# Substitutions in an antibody Fv against a thioesterase-like protein

The target is the fluoroacetyl-CoA-specific thioesterase-like domain-containing protein.

Target sequence (residues cited without a prefix): MSGPADSQDMPEPERGGPGAPPLEPGAERSDEFEVTGPLLTDVGGTLGAAVLSTPGMIAMMERTCAVLAYEALPEGNATVGFEVCVKHVAGAAEGARCIVRAKLTDIADGRKLFFDVEVAEGDRTIGVGTHQRRVVNVPES

Starting Fv (heavy chain H:, light chain L:, each numbered sequentially): VH: QVQLVQSGAEVKKPGASVKVSCKASGYTFTKHNMHWVRQAPGQGLEWMGYINPRHGTTKYNEKFRGKATMTSDTSASTAYMELSSLRSDDTAVYYCARDGGVGQGRFYWGQGTTVTVSS VL: DIVMTQSPSTLSASVGDRVTITCKASQDVYDYLAWYQQKPGKAPKLLISDASKLASGVPSRFSGSGSGTEFTLTISSLQPDDFATYFCQQYEEDPLTFGQGTKLEIK

Structure prediction before any mutation:
Amino acid sequence: MSGPADSQDMPEPERGGPGAPPLEPGAERSDEFEVTGPLLTDVGGTLGAAVLSTPGMIAMMERTCAVLAYEALPEGNATVGFEVCVKHVAGAAEGARCIVRAKLTDIADGRKLFFDVEVAEGDRTIGVGTHQRRVVNVPES
Amino acid sequence: QVQLVQSGAEVKKPGASVKVSCKASGYTFTKHNMHWVRQAPGQGLEWMGYINPRHGTTKYNEKFRGKATMTSDTSASTAYMELSSLRSDDTAVYYCARDGGVGQGRFYWGQGTTVTVSS
Amino acid sequence: DIVMTQSPSTLSASVGDRVTITCKASQDVYDYLAWYQQKPGKAPKLLISDASKLASGVPSRFSGSGSGTEFTLTISSLQPDDFATYFCQQYEEDPLTFGQGTKLEIK
């Protein structure tokens, strides 16, 4: 299933493999995204130009958090989104290069992952907030 | 090997305070929340709250807010739970329990500390 | 608070029996459900996490099933070591809550 951020030209996620460090609070990840394609909206033509949509910003944040977790999770585990609480505080034009920064701040009950997230274009903050993901088991055959 | 060693049994009079300790070993203390659970005689298990020793932040079951105070000392890898203004119905076994990591199960339990409050 | 209700409260059984203990949650807890075994004077011991994942070192005669609001712990062939009190615990939301317990007694 592709989301708005999946159309980016980025490496496919890889697990860290045996011996990789476990997922722990303090883990960080940054990804760069270009604001194109499914990340754009013109709000039904009302804006006069296409810009980063709020759902697109959220998709960028979610992908960065999901990959951060995936690379450190044991085989057979993945995450699903549970909660997003963000502010979209500035616009980003079509073609802008944005950096998403995610930091895992807490792990609760062995299944609940809490992230701080930020999207920036250079020194401009585009969005900030928090995201919760839940660890799920992918059934074995 | 994860090990949680709690302080010894306490006998207290009503109105006193008690501070139970839980010394952790076999893992990095700051990377897991430490929970406290009580069990009154002949009763079930009751979650009291936890401390995140990385930041010192706590979350309490509202039933125990104002009764229990959870702290930690990261240099000693030790969590503490203090009960104030003790009453006879605070008589229970008090357990510390380390939260499990991803894929590592739920709680790793200490041996328990019996607190007896009698006049 | 999510109320966890176990049934039965007490169960008498013989070695070799298959026994089933049920735990119901007052709201959806997905698969955020653990089972513990506790013997008198001892700390609880984890049996099952995530509704059905057997903890390391726990015999395969123990199994867990269910999701959402109804969960089952099954012991396929009871052994003498299995006579104890069993608790479920939800961890979907705070406060974490336990069932009231099921005491499994030898017949």
């Amino acid at each position: 299933m592709s989301g708005p951020a999946d159309s980016q030209d980025m490496p496919e996620p890889e697990r860290g493999g045996p011996g990789a460090p476990p997922l722990e609070p303090g883990a960080e990840r940054s990804d760069e995204f270009e604001v194109t394609g499914p990340l754009l909206t013109d709000v039904g033509g009302t804006l006069g130009a296409a810009v980063l949509s709020t759902p697109g910003m959220i998709a960028m944040m979610e992908r960065t958090c999901a990959v951060l977790a995936y690379e450190a999770l044991p085989e057979g585990n993945a995450t699903v989104g549970f909660e997003v609480c963000v502010k979209h505080v500035a616009g980003a034009a079509e073609g802008a290069r944005c950096i998403v920064r995610a930091k895992l701040t807490d792990i609760a009950d062995g299944r609940k992952l809490f992230f701080d997230v930020e999207v920036a274009e250079g020194d401009r903050t585009i969005g900030v907030g928090t995201h919760q993901r839940r660890v799920v088991n992918v059934p074995e055959s | 090997q994860v090990q949680l060693v709690q302080s010894g049994a306490e006998v207290k009079k009503p109105g006193a305070s008690v501070k139970v300790s839980c010394k952790a070993s076999g893992y990095t203390f700051t990377k897991h929340n430490m929970h406290w659970v009580r069990q009154a005689p002949g009763q079930g298990l009751e979650w009291m709250g936890y401390i995140n020793p990385r930041h010192g932040t706590t979350k309490y079951n509202e039933k125990f807010r104002g009764k229990a105070t959870m702290t930690s000392d990261t240099s000693a890898s030790t969590a503490y739970m203090e009960l104030s203004s003790l009453r006879s119905d605070d008589t229970a076994v008090y357990y510390c329990a380390r939260d499990g990591g991803v894929g590592q199960g739920r709680f790793y339990w200490g041996q328990g500390t019996t607190v007896t409050v009698s006049s | 608070d999510i109320v966890m209700t176990q049934s039965p409260s007490t169960l008498s059984a013989s070695v070799g029996d298959r026994v089933t203990i049920t735990c119901k949650a007052s709201q959806d807890v997905y698969d955020y459900l653990a089972w513990y075994q506790q013997k008198p004077g001892k700390a609880p011991k984890l049996l099952i996490s995530d509704a059905s994942k057997l903890a390391s070192g726990v015999p395969s005669r123990f199994s867990g099933s269910g999701s959402g609001t109804e969960f089952t712990l099954t012991i396929s062939s009871l052994q003498p070591d299995d006579f104890a009190t069993y608790f479920c615990q939800q961890y979907e939301e705070d406060p974490l809550t336990f069932g009231q317990g099921t005491k499994l007694e030898i017949k």

All structures and effects described here come from computation, and none has been measured experimentally.

## 1. H:Val102

Changing H:valine 102 to proline gives a poorer predicted binder than the starting Fv, which remains the parent. The valine, in CDR-H3, rests against a hydrophobic patch formed by target Leu73, Ile107 and Val135. With proline, no reliable binding mode emerges. Its ring restricts the backbone and may distort the loop.

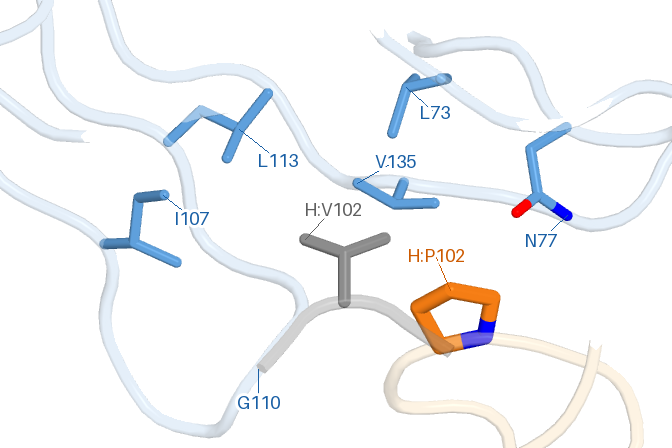
H:valine 102 to proline, with the old side chain in gray, the new one in orange and target residues, including Leu73, Ile107 and Val135, in blue. These views use one predicted model apiece and draw its polar contacts as dashes; a bond that most other predictions lack is treated as absent in the text.

## 2. H:Arg106

The substitution of H:arginine 106 to phenylalanine is a large predicted loss. This CDR-H3 arginine lies against Asp109 in a target loop, forming a salt bridge to its side chain and a hydrogen bond to its backbone. The variant cannot be placed on the target with confidence, so it is unclear whether the missing polar contacts or the bulky ring is responsible.

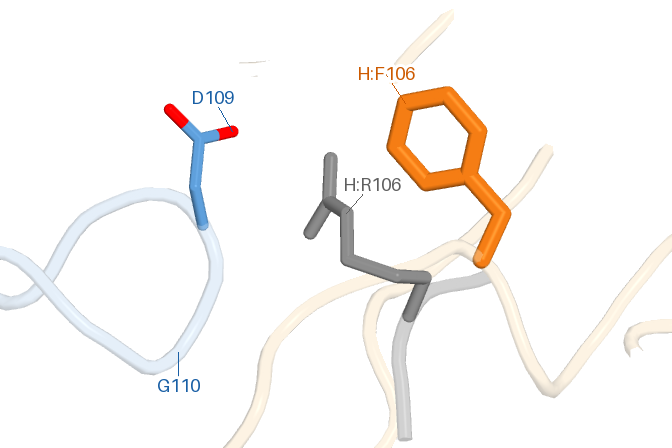
H:arginine 106 to phenylalanine, superposed on the parent's pose beside Asp109 and Gly110.

## 3. H:Asn52

Changing H:asparagine 52 to aspartate leaves the prediction essentially level, and the parent is kept. The CDR-H2 asparagine only grazes Asp106, whereas aspartate puts a like charge near it. The binder shifts, losing the contact of H:Arg54 with Pro25 and the hydrogen bond from H:Asp99 to the Asp109 backbone. These changes look unfavorable and do not explain the neutral outcome.

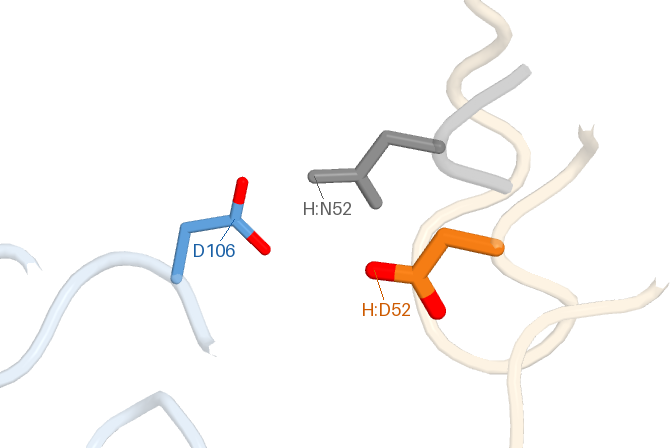
H:asparagine 52 to aspartate, shown with Asp106.

## 4. H:Asp99

With H:aspartate 99 to lysine, the Fv underperforms badly in silico. The CDR-H3 aspartate sits against Asp109 despite their like charges and accepts a hydrogen bond from its backbone. Lysine offers the complementary charge, yet yields no dependable complex. A short side chain that fits against this backbone probably matters more than charge pairing.

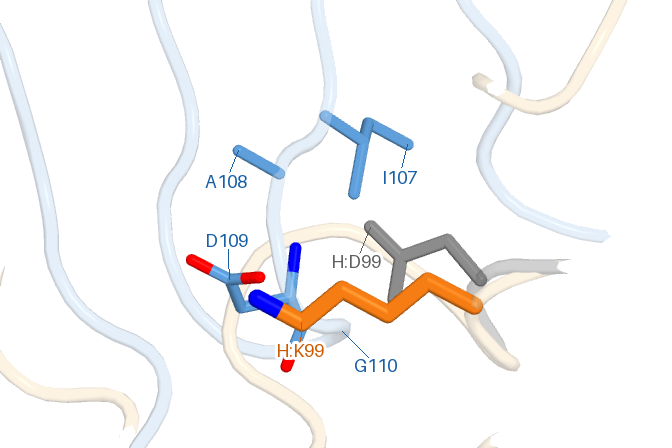
H:aspartate 99 to lysine, overlaid on the parent's pose with Ile107, Ala108, Asp109 and Gly110.

## 5. L:Tyr91

The variant carrying L:tyrosine 91 to asparagine is predicted to bind far worse. In CDR-L3, the tyrosine leans on Asp109 and has a backbone hydrogen bond with Lys112. The variant finds no well-defined position on the target. Asparagine could in principle keep a backbone bond, so the lost aromatic surface is the likelier cause.

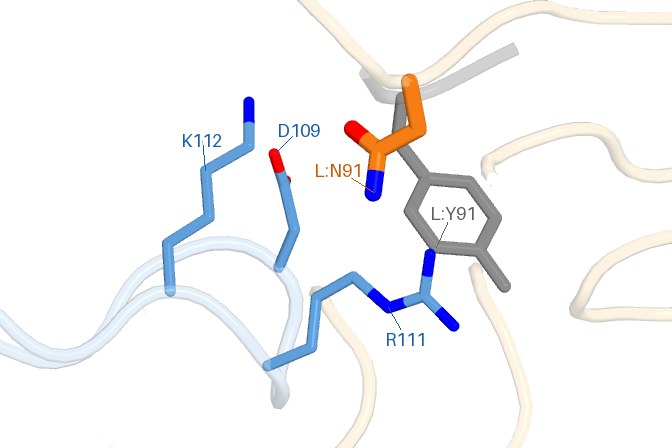
L:tyrosine 91 to asparagine, shown with Asp109, Arg111 and Lys112.

## 6. L:Glu92

Changing L:glutamate 92 to tyrosine brings a large predicted gain, and this variant becomes the parent. The CDR-L3 glutamate has a salt bridge to Arg134 and a backbone hydrogen bond with Lys112. Tyrosine instead lies against Phe82 and Arg134, both on target strands, and makes a backbone hydrogen bond with Arg134. A ring plausibly suits the phenyl and flat guanidinium groups here better than a carboxylate does.

The binder also repositions. H:Gly100 gains a backbone hydrogen bond with Asp109, L:Tyr30 meets Val136, and L:Tyr32 bonds to the Arg111 backbone, while H:Lys31 leaves Glu24 and H:Arg54 leaves Pro25.

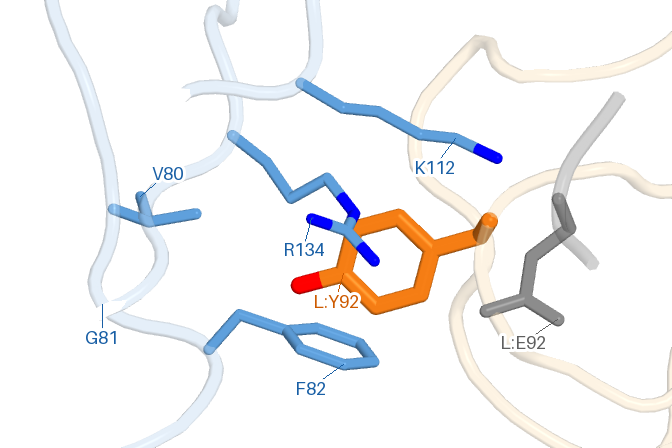
L:glutamate 92 to tyrosine, with target residues including Phe82, Lys112 and Arg134.

## 7. H:Asp99 and L:Asp50

Combining H:aspartate 99 to lysine with L:aspartate 50 to proline comes out far behind in the prediction. In the parent, H:Asp99 contacts Asp109, and L:Asp50 in CDR-L2 forms a salt bridge with Arg111. No trustworthy pose is obtained for the variant. The lysine is already damaging alone in variant 4, so the proline's share is unknown.

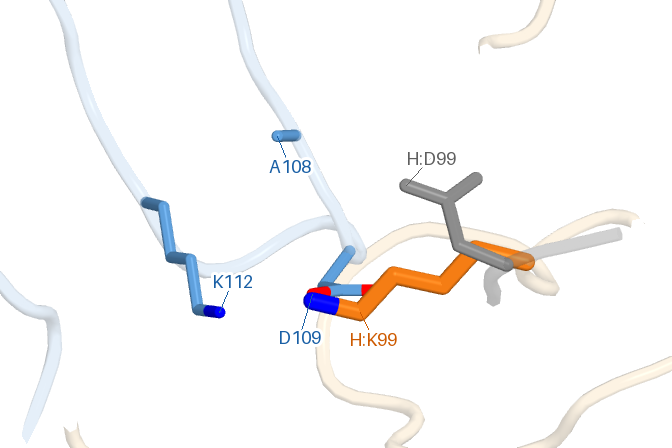
H:aspartate 99 to lysine, placed on the parent's pose with Ala108, Asp109 and Lys112.

## 8. H:Val102

The substitution of H:valine 102 to leucine makes little predicted difference and is not retained. In the repositioned parent, valine contacts Gly110 instead of the hydrophobic patch, and leucine merely brushes Asp109 and Gly110. The larger side chain apparently finds no pocket to fill.

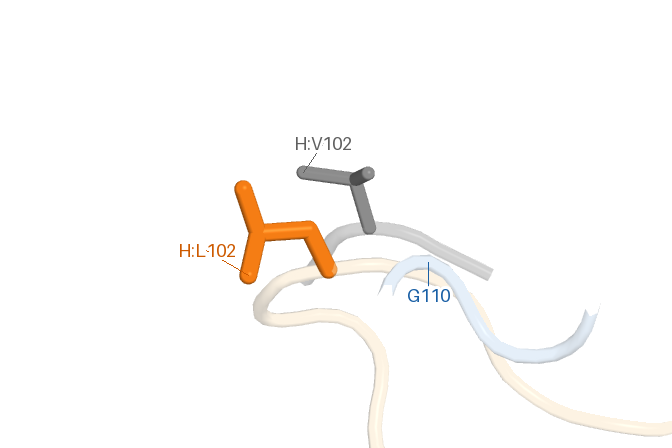
H:valine 102 to leucine, shown with Gly110.

## 9. H:Gly101 and L:Tyr30

Together, H:glycine 101 to serine and L:tyrosine 30 to lysine perform on a par with the parent in silico, and neither is kept. In CDR-H3, glycine skims Asp109 and Gly110, and serine skims only Gly110. In CDR-L1, lysine gives up the tyrosine's contact with Val136 and finds no lasting partner.

The pose moves, reuniting H:Lys31 with Glu24 and H:Arg54 with Pro25. Meanwhile, H:Gly100 loses its bond to Asp109, and L:Tyr32 loses its bond to Arg111 and its contact with Lys112. These changes may cancel out.

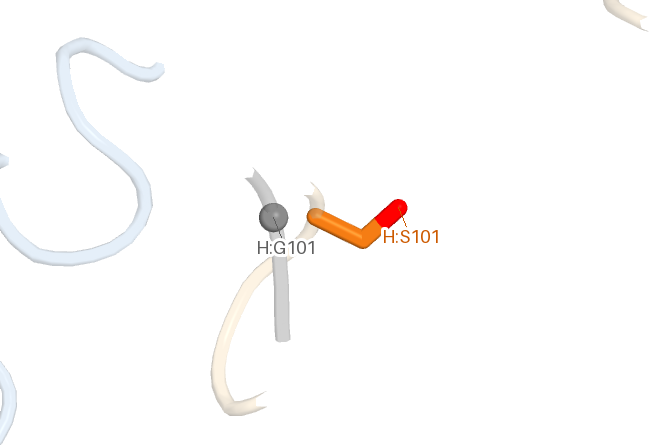
H:glycine 101 to serine, with the parent overlaid on the variant's pose and no target residue near enough to draw.

## 10. H:Gly101 and H:Arg106

The pairing of H:glycine 101 to aspartate with H:arginine 106 to glycine outperforms the parent in silico and replaces it. Neither new residue engages the target much: H:Asp101 is only marginally in reach of Gly110, and H:Gly106 forfeits the salt bridge to Asp109.

As the binder shifts, H:Lys31 pairs with Glu24, H:Arg54 meets Pro25, and H:His55 hydrogen-bonds to Asp106. The bond from H:Gly100 to Asp109 is lost, as is the packing of L:Tyr30 against Val136 and of L:Tyr32 against Lys112. The benefit may come from a reshaped CDR-H3, but cannot be assigned to either substitution. Since the arginine is dispensable here, the loss in variant 2 may owe more to the phenyl ring.

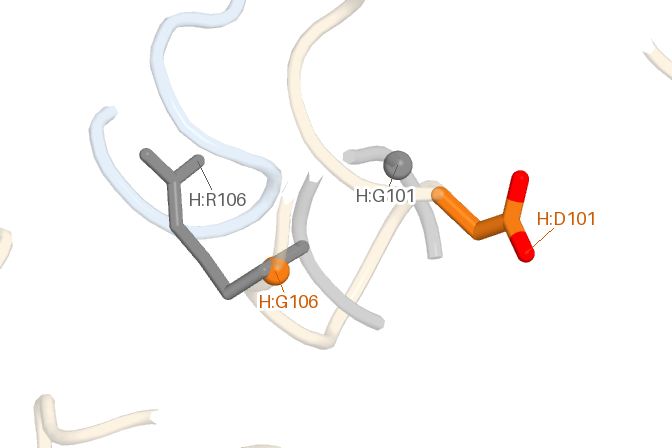
H:glycine 101 to aspartate and H:arginine 106 to glycine, with the parent overlaid on the variant's pose and no target residue within drawing range.

## 11. L:Tyr92

Changing L:tyrosine 92 to phenylalanine is about neutral in the prediction, so tyrosine stays. Phenylalanine preserves the backbone hydrogen bond with Arg134 and rests against Phe82. The hydroxyl seems to add little, which points to the ring as the useful feature.

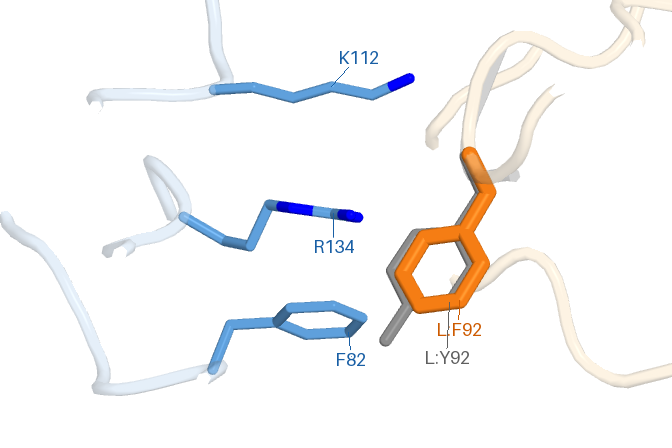
L:tyrosine 92 to phenylalanine, shown with Phe82, Lys112 and Arg134.

## 12. H:Asp99 and L:Tyr92

The combination of H:aspartate 99 to tyrosine and L:tyrosine 92 to methionine is a much poorer predicted binder. H:Tyr99 still touches Asp109 but lacks the hydrogen bond to its backbone. L:Met92 keeps the backbone bond with Arg134 and lies against that residue and Phe82.

Elsewhere, H:His35 bonds to Asp109 and L:Tyr30 reaches Val80 and Val136. However, H:Lys31 loses its salt bridge to Glu24, H:His55 its bond to Asp106, and H:Val102 its contact with Ile107. Removal of the aspartate is a plausible cause, although the substitutions are not separated.

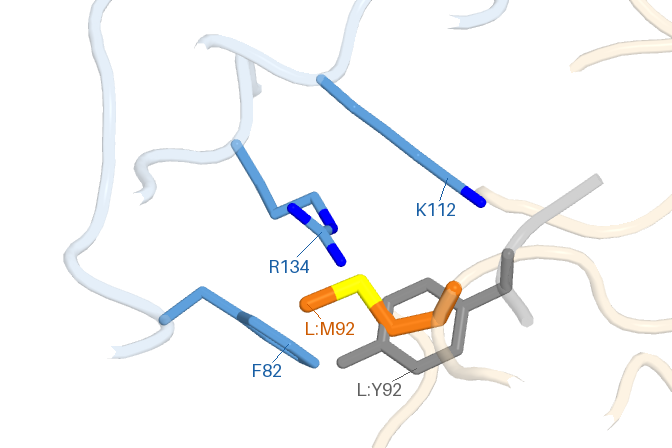
L:tyrosine 92 to methionine, shown with Phe82, Lys112 and Arg134.

## 13. H:Lys31

With H:lysine 31 to histidine, the Fv is predicted to bind better and becomes the parent. The CDR-H1 lysine contacts Glu24 and forms a salt bridge with it. Histidine drops the bridge but lies against both Glu24 and Pro25. A compact ring may fit this target loop better than a flexible charged chain.

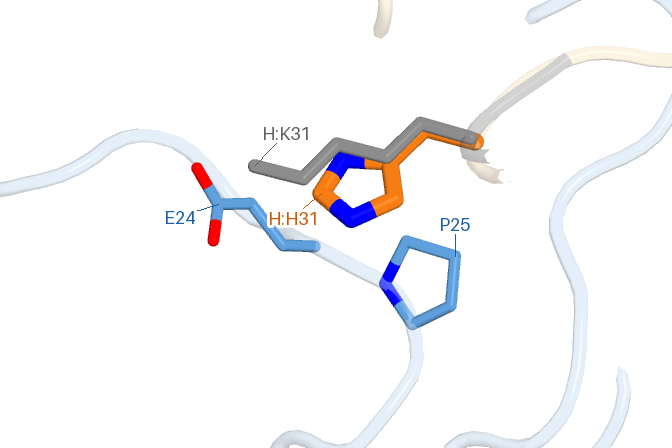
H:lysine 31 to histidine, shown with Glu24 and Pro25.

## 14. H:Asp99 and L:Tyr92

Changing H:aspartate 99 to glutamate along with L:tyrosine 92 to glutamine produces a large predicted loss. Glutamate keeps the aspartate's interactions with Asp109 and also reaches Ala108. Glutamine retains the backbone bond with Lys112 and hydrogen-bonds to Arg134, but no longer covers Phe82.

Nearby, L:Asp31 loses its hydrogen bonds with Arg111 and Asn137, and L:Tyr32 trades its bond to the Val135 backbone for one to Arg134. The missing ring, the longer acid or both could be responsible.

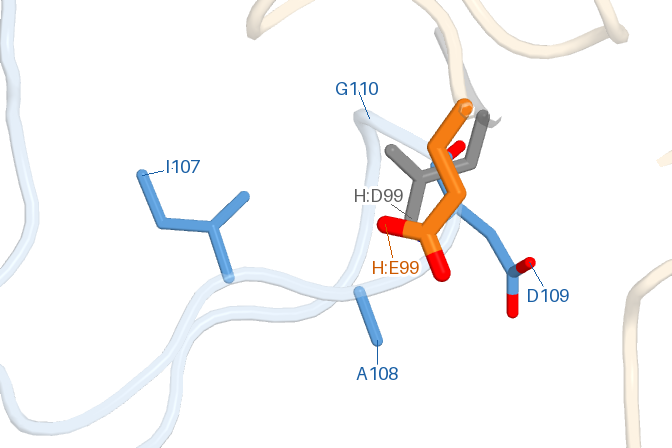
H:aspartate 99 to glutamate, shown with Ile107, Ala108, Asp109 and Gly110.

## 15. L:Tyr30

The substitution of L:tyrosine 30 to serine leaves predicted binding about the same and is not carried forward. Neither residue holds a consistent contact with the target in this pose, which probably explains the tolerance.

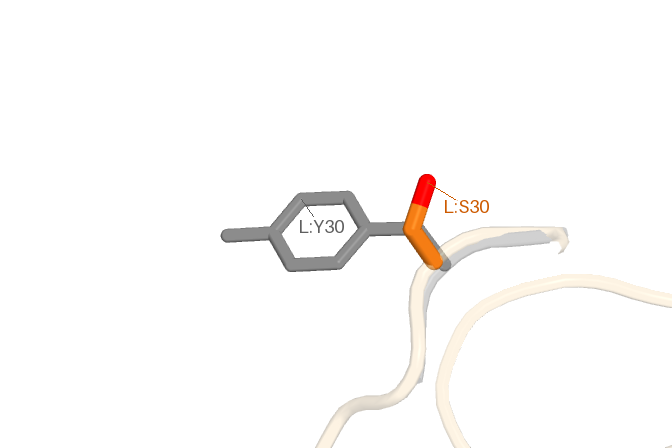
L:tyrosine 30 to serine, with no target residue close enough to appear.

## 16. L:Asp50

The variant with L:aspartate 50 to tyrosine comes out far behind the parent in the prediction. Aspartate sits against Arg111 in a salt bridge, whereas tyrosine contacts Asn137. Although L:Tyr91 now touches Arg111, L:Asp31 loses its salt bridge and backbone bond with that arginine, as well as its bond to Asn137. A bulky neutral ring appears to break up the acidic site that holds Arg111.

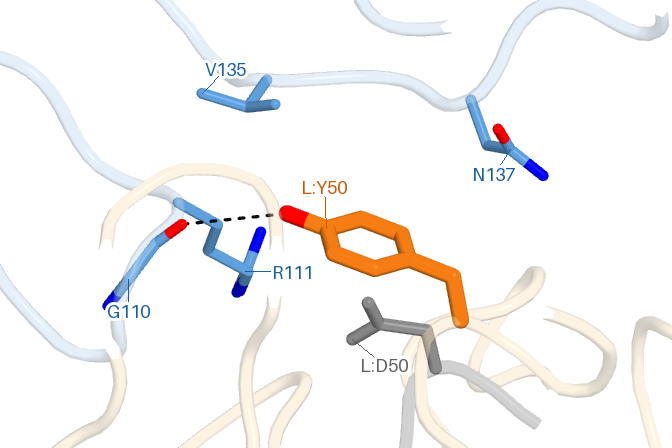
L:aspartate 50 to tyrosine, shown with Gly110, Arg111, Val135 and Asn137.

## Final design and target preferences

The best design is variant 13, which far outperforms the starting Fv in silico and has a confidently modelled interface. It carries L:glutamate 92 to tyrosine, H:glycine 101 to aspartate, H:arginine 106 to glycine and H:lysine 31 to histidine.

Final Fv: VH: QVQLVQSGAEVKKPGASVKVSCKASGYTFTHHNMHWVRQAPGQGLEWMGYINPRHGTTKYNEKFRGKATMTSDTSASTAYMELSSLRSDDTAVYYCARDGDVGQGGFYWGQGTTVTVSS VL: DIVMTQSPSTLSASVGDRVTITCKASQDVYDYLAWYQQKPGKAPKLLISDASKLASGVPSRFSGSGSGTEFTLTISSLQPDDFATYFCQQYYEDPLTFGQGTKLEIK

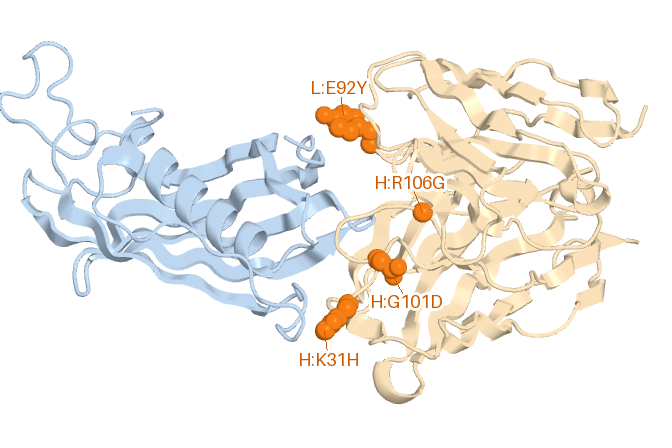
The final complex, with the target in pale blue, the binder in pale orange and side chains that differ from the start as orange spheres.

The predictions favor a binder that closes around the target's Asp109–Gly110 loop and the adjoining strands. H:Asp99 supplies a short hydrogen-bond acceptor for the Asp109 backbone, L:Tyr91 lays a ring against the same residue, and the acidic L:Asp31 and L:Asp50 hold Arg111. An aromatic residue at L:92, either tyrosine or phenylalanine, suits Phe82 and Arg134. Histidine is preferred to lysine at H:31, against Glu24 and Pro25. In the final model, the aliphatic H:Val102 covers Ile107, and the polar H:Asn52 and H:His55 bond to Asp106. Aspartate at H:101 and glycine at H:106 are supported only as a pair, while L:30 tolerates change.

The predictions disfavor proline at H:102, phenylalanine at H:106, a small polar residue at L:91 and a bulky neutral one at L:50. They also caution against designing by charge alone: lysine at H:99 fares poorly despite the nearby Asp109, and rings come out ahead of salt bridges at L:92 and H:31.